# Fitting a minibinder to a bacterial nuclease

A tryptophan on a β-strand marks this binding site on the putative pre-16S rRNA nuclease from bacteria. The site also includes other nonpolar side chains and acidic residues on loops and helices. All structures and binding effects described here are computed rather than measured.

Target sequence: MNILGVDYGKNKIGLAWLQTSLDIILPFGLVIEKTREEQLRKLAKIIKEENIDKIVFGWPITLEDMTENKNTERIKKFAEDLYKLTNKEFEFVDERLTTAEARNMEGDASLDEKSAMLILKTFLDVK

Starting minibinder, 64 residues: SEMEREMERQMARELAEMRELFPRIVEEKGGFSEEEVARYLAENEQKVRSGVRQRFEGLKKAAQ

Predicted complex (target, then binder):
């Protein structure tokens, strides 16, 4: 089963890939597009071409904004629009402080990809 | 191009790391036939290649 981890950000979308038989998590690139519609189209293309079965997003909640959810609403809407394009199930995981952990990770993957990898690790830990 | 050569070097490095780590992951998980191990390795190597390509495509886009 192929699961795509998505770190949705204002400037860059970081991606990671999870192979569930061995629980292997890989960095999987970046989506950098100027518009939300272009972001959706690029992701939908990736999901199709890479035979992704499920998508996992993080809740980008800061400690200061725990009860204020404009970013959460934006990501929920994005995930729903992606579902309309792909018909692939999605779910959310709590990613509080995930970005801070990503900054401390070693390796050549970008910070955004490392954040997506941590989203998938959280998903595995909850399951 | 220079970016393509850098991508290929990065890809080769990440594939080598996968090949080094993969046997340990399979041993820790256990319960796979030799054929399953070969299949999963090939699948993971293909994903490493795709992921590196997607990363460099993003880097090209960021430079525009």
């Amino acid at each position: 089963m192929n699961i795509l981890g998505v770190d949705y950000g204002k400037n860059k979308i970081g991606l990671a890939w999870l192979q569930t038989s061995l629980d292997i998590i890989l960095p999987f690139g970046l989506v950098i597009e100027k518009t939300r519609e272009e972001q959706l189209r690029k992701l939908a293309k990736i999901i199709k071409e890479e035979n992704i079965d499920k998508i996992v997003f993080g809740w980008p909640i800061t400690l200061e904004d725990m009860t204020e959810n404009k970013n959460t609403e934006r990501i929920k809407k994005f995930a729903e629009d992606l579902y309309k394009l792909t018909n692939k199930e999605f779910e959310f995981v709590d990613e509080r402080l995930t970005t801070a952990e990503a900054r401390n990770m070693e390796g050549d993957a970008s910070l955004d990809e490392k954040s997506a990898m941590l989203i998938l690790k959280t998903f595995l830990d909850v399951k | 191009s220079e970016m393509e050569r850098e991508m290929e070097r990065q890809m080769a490095r990440e594939l080598a790391e996968m090949r080094e780590l993969f046997p340990r992951i399979v041993e820790e998980k256990g319960g796979f036939s030799e054929e399953e191990v070969a299949r999963y390795l090939a699948e993971n190597e293909q994903k490493v290649r795709s992921g590196v390509r997607q990363r460099f495509e993003g880097l090209k886009k960021a430079a525009q």

The binder meets the target with two helices. Each round mutates the baseline, the best design so far, and is compared with it.

## Round 1: K47T

What happens when threonine replaces this helix 2 lysine?

Prediction: The variant is expected to be a much weaker binder, so the baseline stays. K47 lies against target W17 and F28, forms a salt bridge with target E50 and hydrogen-bonds to its backbone. The variant cannot be placed reliably, perhaps because short, uncharged threonine can do neither the packing nor the charge pairing.

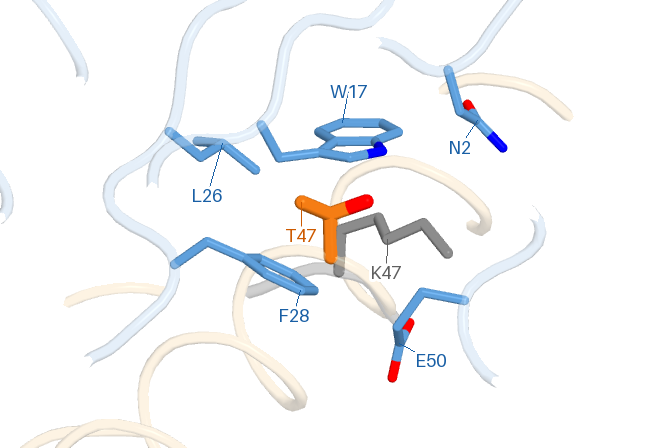
K47T laid onto the baseline's pose, with the old side chain gray, the new one orange and target residues, including W17, F28 and E50, blue. These views use one predicted model apiece and draw its polar contacts as dashes; some don't hold up in repeat predictions, and the text doesn't count them.

## Round 2: A62I

How does isoleucine fare near the end of helix 2?

Prediction: Much weaker binding is expected, and alanine stays. A62 only grazes target I32, and with isoleucine the binding arrangement becomes uncertain. So light a contact does not explain so large a drop.

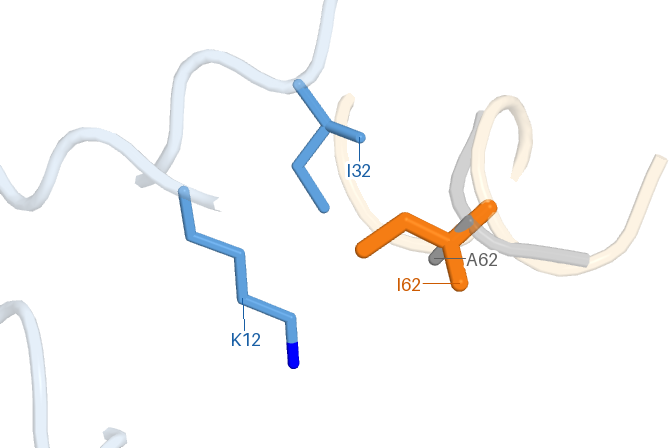
A62I laid onto the baseline's pose, beside target K12 and I32.

## Round 3: Q54R

What if this helix 2 glutamine becomes arginine?

Prediction: This design is expected to be a stronger binder and becomes the baseline. Q54 rests against target F28 and I46. R54 keeps the contact with target I46, reaches target G29, hydrogen-bonds to the backbone of target F28 and forms a salt bridge with target E50. These gains apparently outweigh a lost salt bridge between binder E57 and target K42.

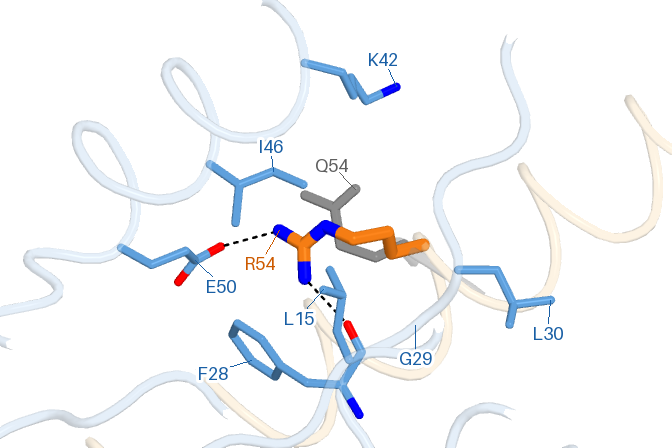
Q54R among target F28, G29, K42, I46 and E50.

## Round 4: N44Q/G51L

What comes of enlarging two helix 2 residues together?

Prediction: The pair is expected to make a much weaker binder and is dropped. N44 touches target W17 and I24, while G51 skims target P27, F28, G29 and E113. No dependable complex emerges. Either larger side chain could crowd the target's strands, but their effects cannot be separated.

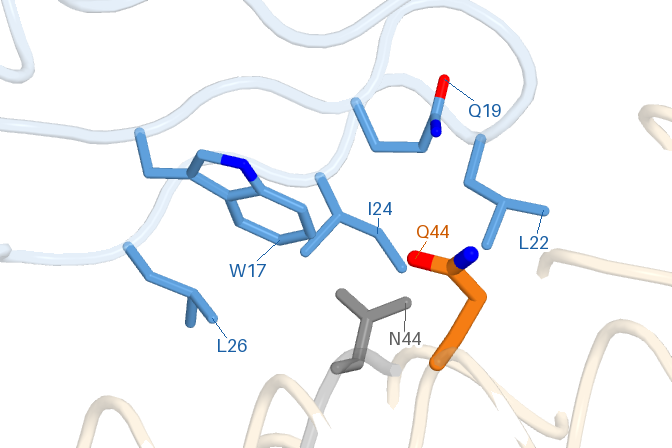
N44Q near target W17, I24 and L26.

## Round 5: K29H

How does histidine compare with lysine late in helix 1?

Prediction: Binding is expected to be much weaker, so lysine remains. K29 leans on target L22 and forms a salt bridge with target D23. The variant's position on the target is unresolved. Histidine is shorter and mostly neutral, which may make it a poor partner for the aspartate.

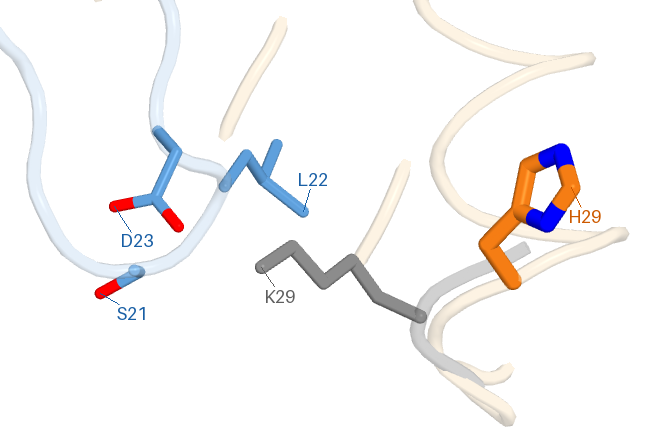
K29H laid onto the baseline's pose, beside target S21, L22 and D23.

## Round 6: G51L/K61I

What do two branched nonpolar side chains do on helix 2?

Prediction: The result is expected to be a much weaker binder, and neither mutation is kept. In the baseline, G51 sits close to target P27 through G29, and K61 pairs with target E33. The variant lacks a trustworthy binding mode. Bulk at 51, lost charge at 61 or both could be responsible.

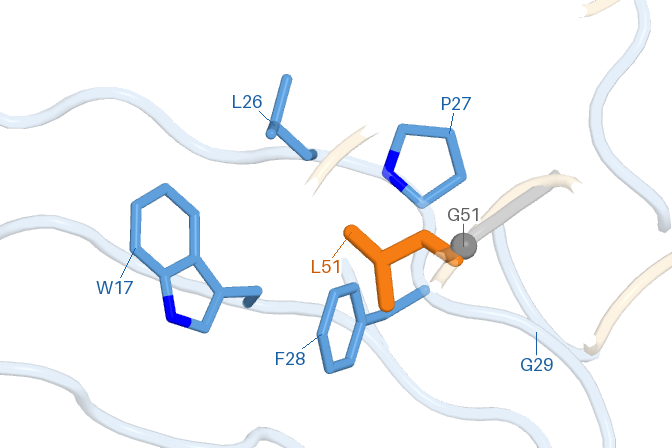
G51L laid onto the baseline's pose, near target P27, F28 and G29.

## Round 7: Y40L

What if leucine takes the place of this helix 2 tyrosine?

Prediction: A stronger binder is expected, and Y40L joins the baseline. Y40 contacts target Q19, S21 and L22, with a hydrogen bond to the serine, whereas L40 touches only target L22. Other contacts also lapse, including binder N44 with target I24, and binder E14 now lies near the like-charged target D108. Leucine may fit this loop more comfortably, but the contacts do not explain the gain.

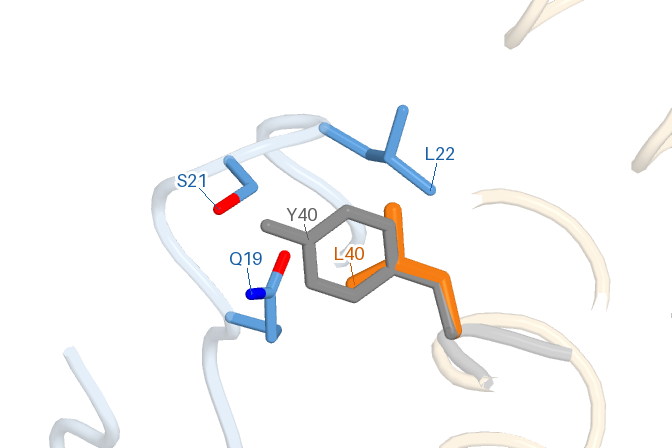
Y40L beside target Q19, S21 and L22.

## Round 8: E14D

Does shortening this acidic helix 1 side chain matter?

Prediction: The variant is expected to bind about as well, and the baseline keeps E14. Both glutamate and aspartate sit near target D108, so any repulsion between the negative charges presumably persists.

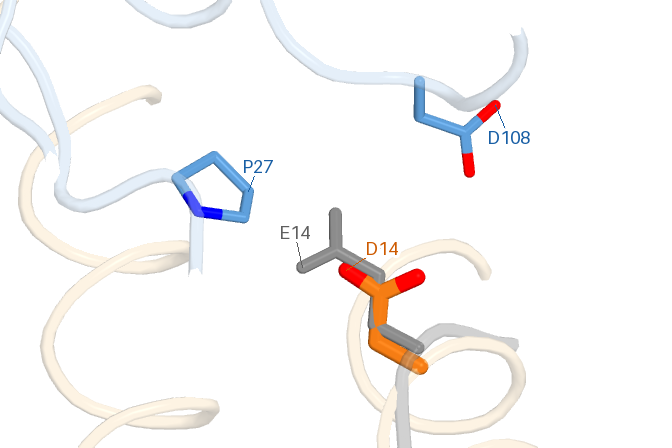
E14D with target P27 and D108.

## Round 9: F32I/G51L

How does isoleucine in the binder's loop combine with leucine on helix 2?

Prediction: This combination is expected to be a much weaker binder and is set aside. F32 rests on target L22, and G51 lightly meets the target around F28. The variant yields no reliable complex. Every design carrying G51L drops sharply, which suggests that there is little room at 51, although the mutation is never tested alone.

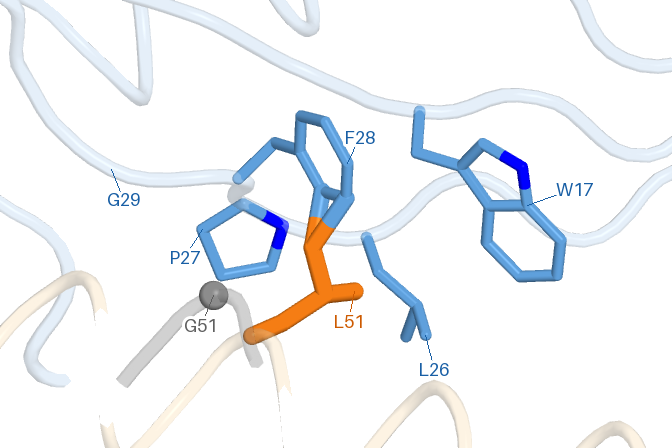
G51L near target W17, L26, P27, F28 and G29.

## Round 10: K47L

What happens with leucine at this helix 2 position?

Prediction: Much weaker binding is expected, so K47 stays. Leucine preserves the packing against target W17 and F28 but loses the salt bridge and backbone hydrogen bond to target E50. Binder S50 also loses its hydrogen bond to that glutamate, and binder E43 and N44 leave target W17. Together with K47T, this suggests that lysine's charged tip matters and packing alone is insufficient.

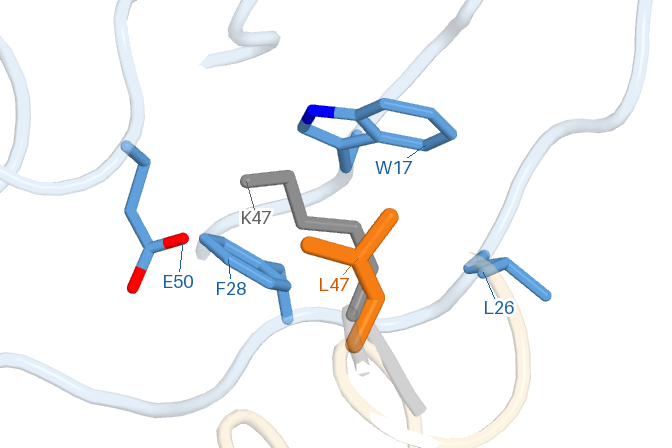
K47L with target W17, L26, F28 and E50.

## Round 11: R13P

What follows when this helix 1 arginine becomes proline?

Prediction: The proline variant is expected to be a much weaker binder and is not kept. R13 forms a salt bridge with target D108, while P13 makes no lasting contact. Binder Q10 also leaves that aspartate, though binder L59 gains contact with target L30. Besides removing the charge, proline may distort the helix because it lacks a backbone amide hydrogen.

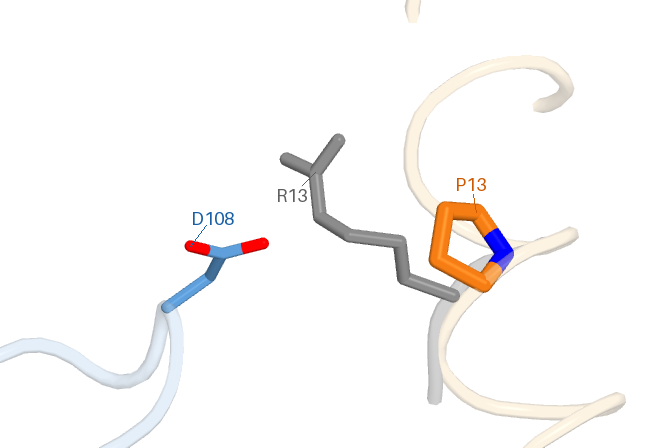
R13P with target D108.

## Round 12: I25R/F32L

How do arginine on helix 1 and leucine in the loop fare together?

Prediction: Together they are expected to give a stronger binder, and both enter the baseline. Like I25, R25 lies against target L22 and I24, but it adds hydrogen bonds to the backbone of target L22 and D23. L32 only brushes target L22, where F32 makes fuller contact. Elsewhere, binder L21 meets target I24, L40 meets target S21, and Q46 hydrogen-bonds to target E50. Arginine's backbone bonds are a plausible contributor, but neither mutation is isolated.

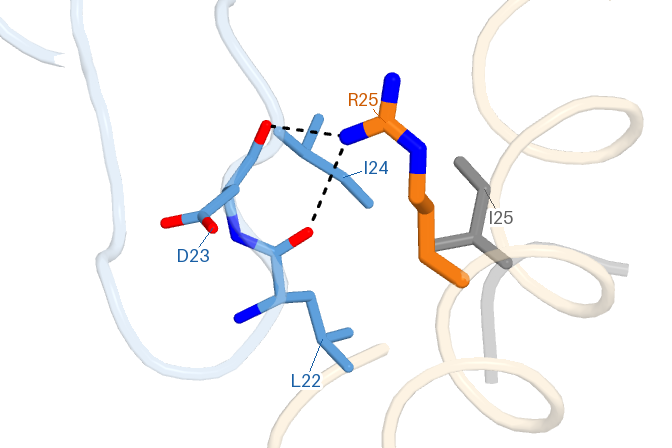
I25R beside target L22, D23 and I24.

## Round 13: R54Y

What does an aromatic ring do at this helix 2 position?

Prediction: Little change in binding is expected, and R54 stays. Both residues contact target F28 and I46. Tyrosine replaces the salt bridge to target E50 with packing and a hydrogen bond, and gives up the backbone bond to target F28. New packing by binder S50 on target F28 and L59 on target L30 may help balance the exchange.

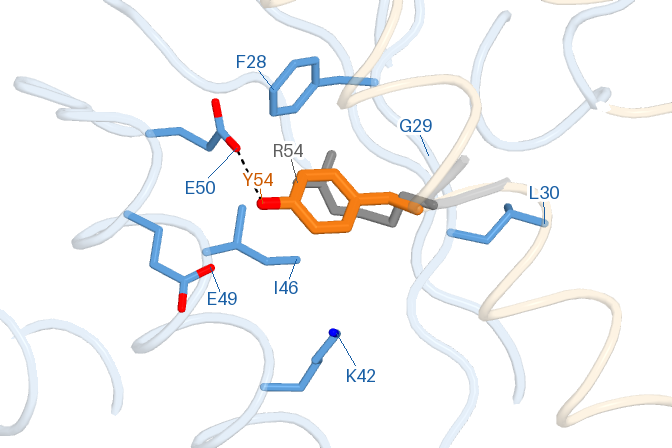
R54Y among target F28, I46 and E50.

## Round 14: A62E

What if a negative charge sits near the end of helix 2?

Prediction: The variant is expected to be a comparable binder, so the baseline holds. Where alanine scarcely reaches target I32, glutamate packs against it and forms a salt bridge with target K12. Such a bridge may add little if water competes for both charges.

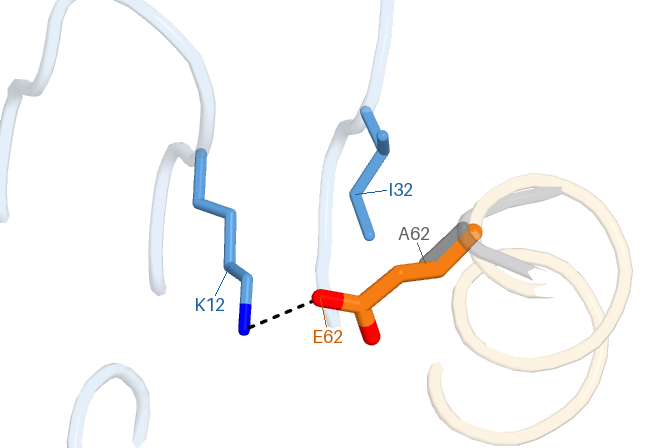
A62E beside target K12 and I32.

## Round 15: Q10K

How does lysine compare with this helix 1 glutamine?

Prediction: A weaker binder is expected, and Q10 remains. Lysine keeps glutamine's contact with target D108 and adds a salt bridge, while binder E14 no longer lies near that aspartate. These favorable-looking changes do not explain the loss. Binder R13 already pairs with target D108, so another positive charge may offer little.

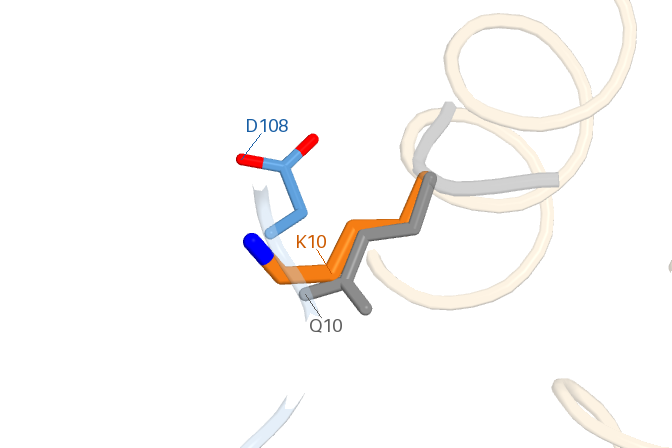
Q10K with target D108.

## Round 16: R55M

What happens when methionine replaces this helix 2 arginine?

Prediction: The variant is expected to be a weaker binder, so arginine is retained. R55 contacts target A109 and E113, forming a salt bridge with the latter. M55 touches target L30 and E113 but has no charge to pair. Binder R13 gains packing on target D108 and binder E14 moves clear of it, apparently without making up for the lost bridge.

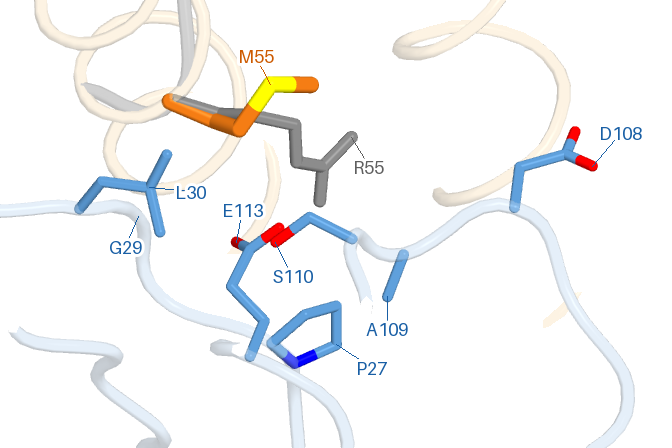
R55M among target L30, A109 and E113.

## The design with I25R/F32L/Y40L/Q54R

The best design of the series comes from round 12 and is expected to be a much stronger binder than the start. Its interface is modelled with confidence.

Final sequence: SEMEREMERQMARELAEMRELFPRRVEEKGGLSEEEVARLLAENEQKVRSGVRRRFEGLKKAAQ

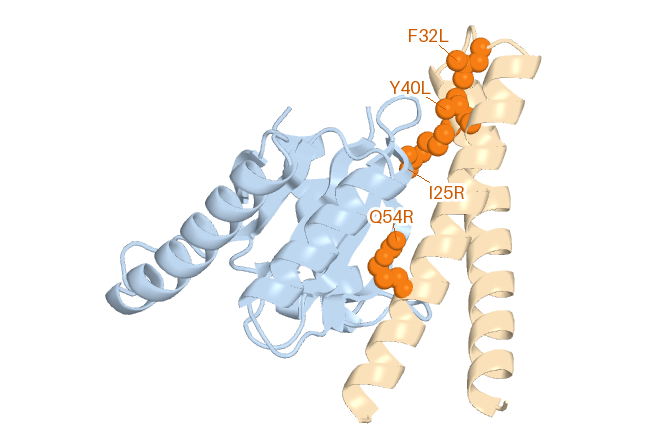
The final complex, with the target pale blue, the binder pale orange and the side chains of I25R/F32L/Y40L/Q54R as orange spheres.

## What this target wants from a binder

The predictions favor long side chains that pack with their stems and make polar bonds with their tips. On binder helix 2, that means lysine at 47, spanning target W17 and F28 to reach target E50, and arginine at 55, paired with target E113. At 54, arginine and tyrosine serve about equally, each engaging target F28, I46 and E50.

On helix 1, the predictions favor R13 opposite target D108 and K29 beside target L22. Around that same target leucine, they prefer leucine to tyrosine at binder position 40, and they favor the backbone-bonding R25 together with L32.

They argue against uncharged replacements for binder K47 or R55, proline at 13, histidine at 29 and isoleucine at 62. Position 51 is probably best left as glycine. An extra salt bridge is no guarantee of improvement: predicted binding stays about the same with glutamate at 62 and weakens with lysine at 10.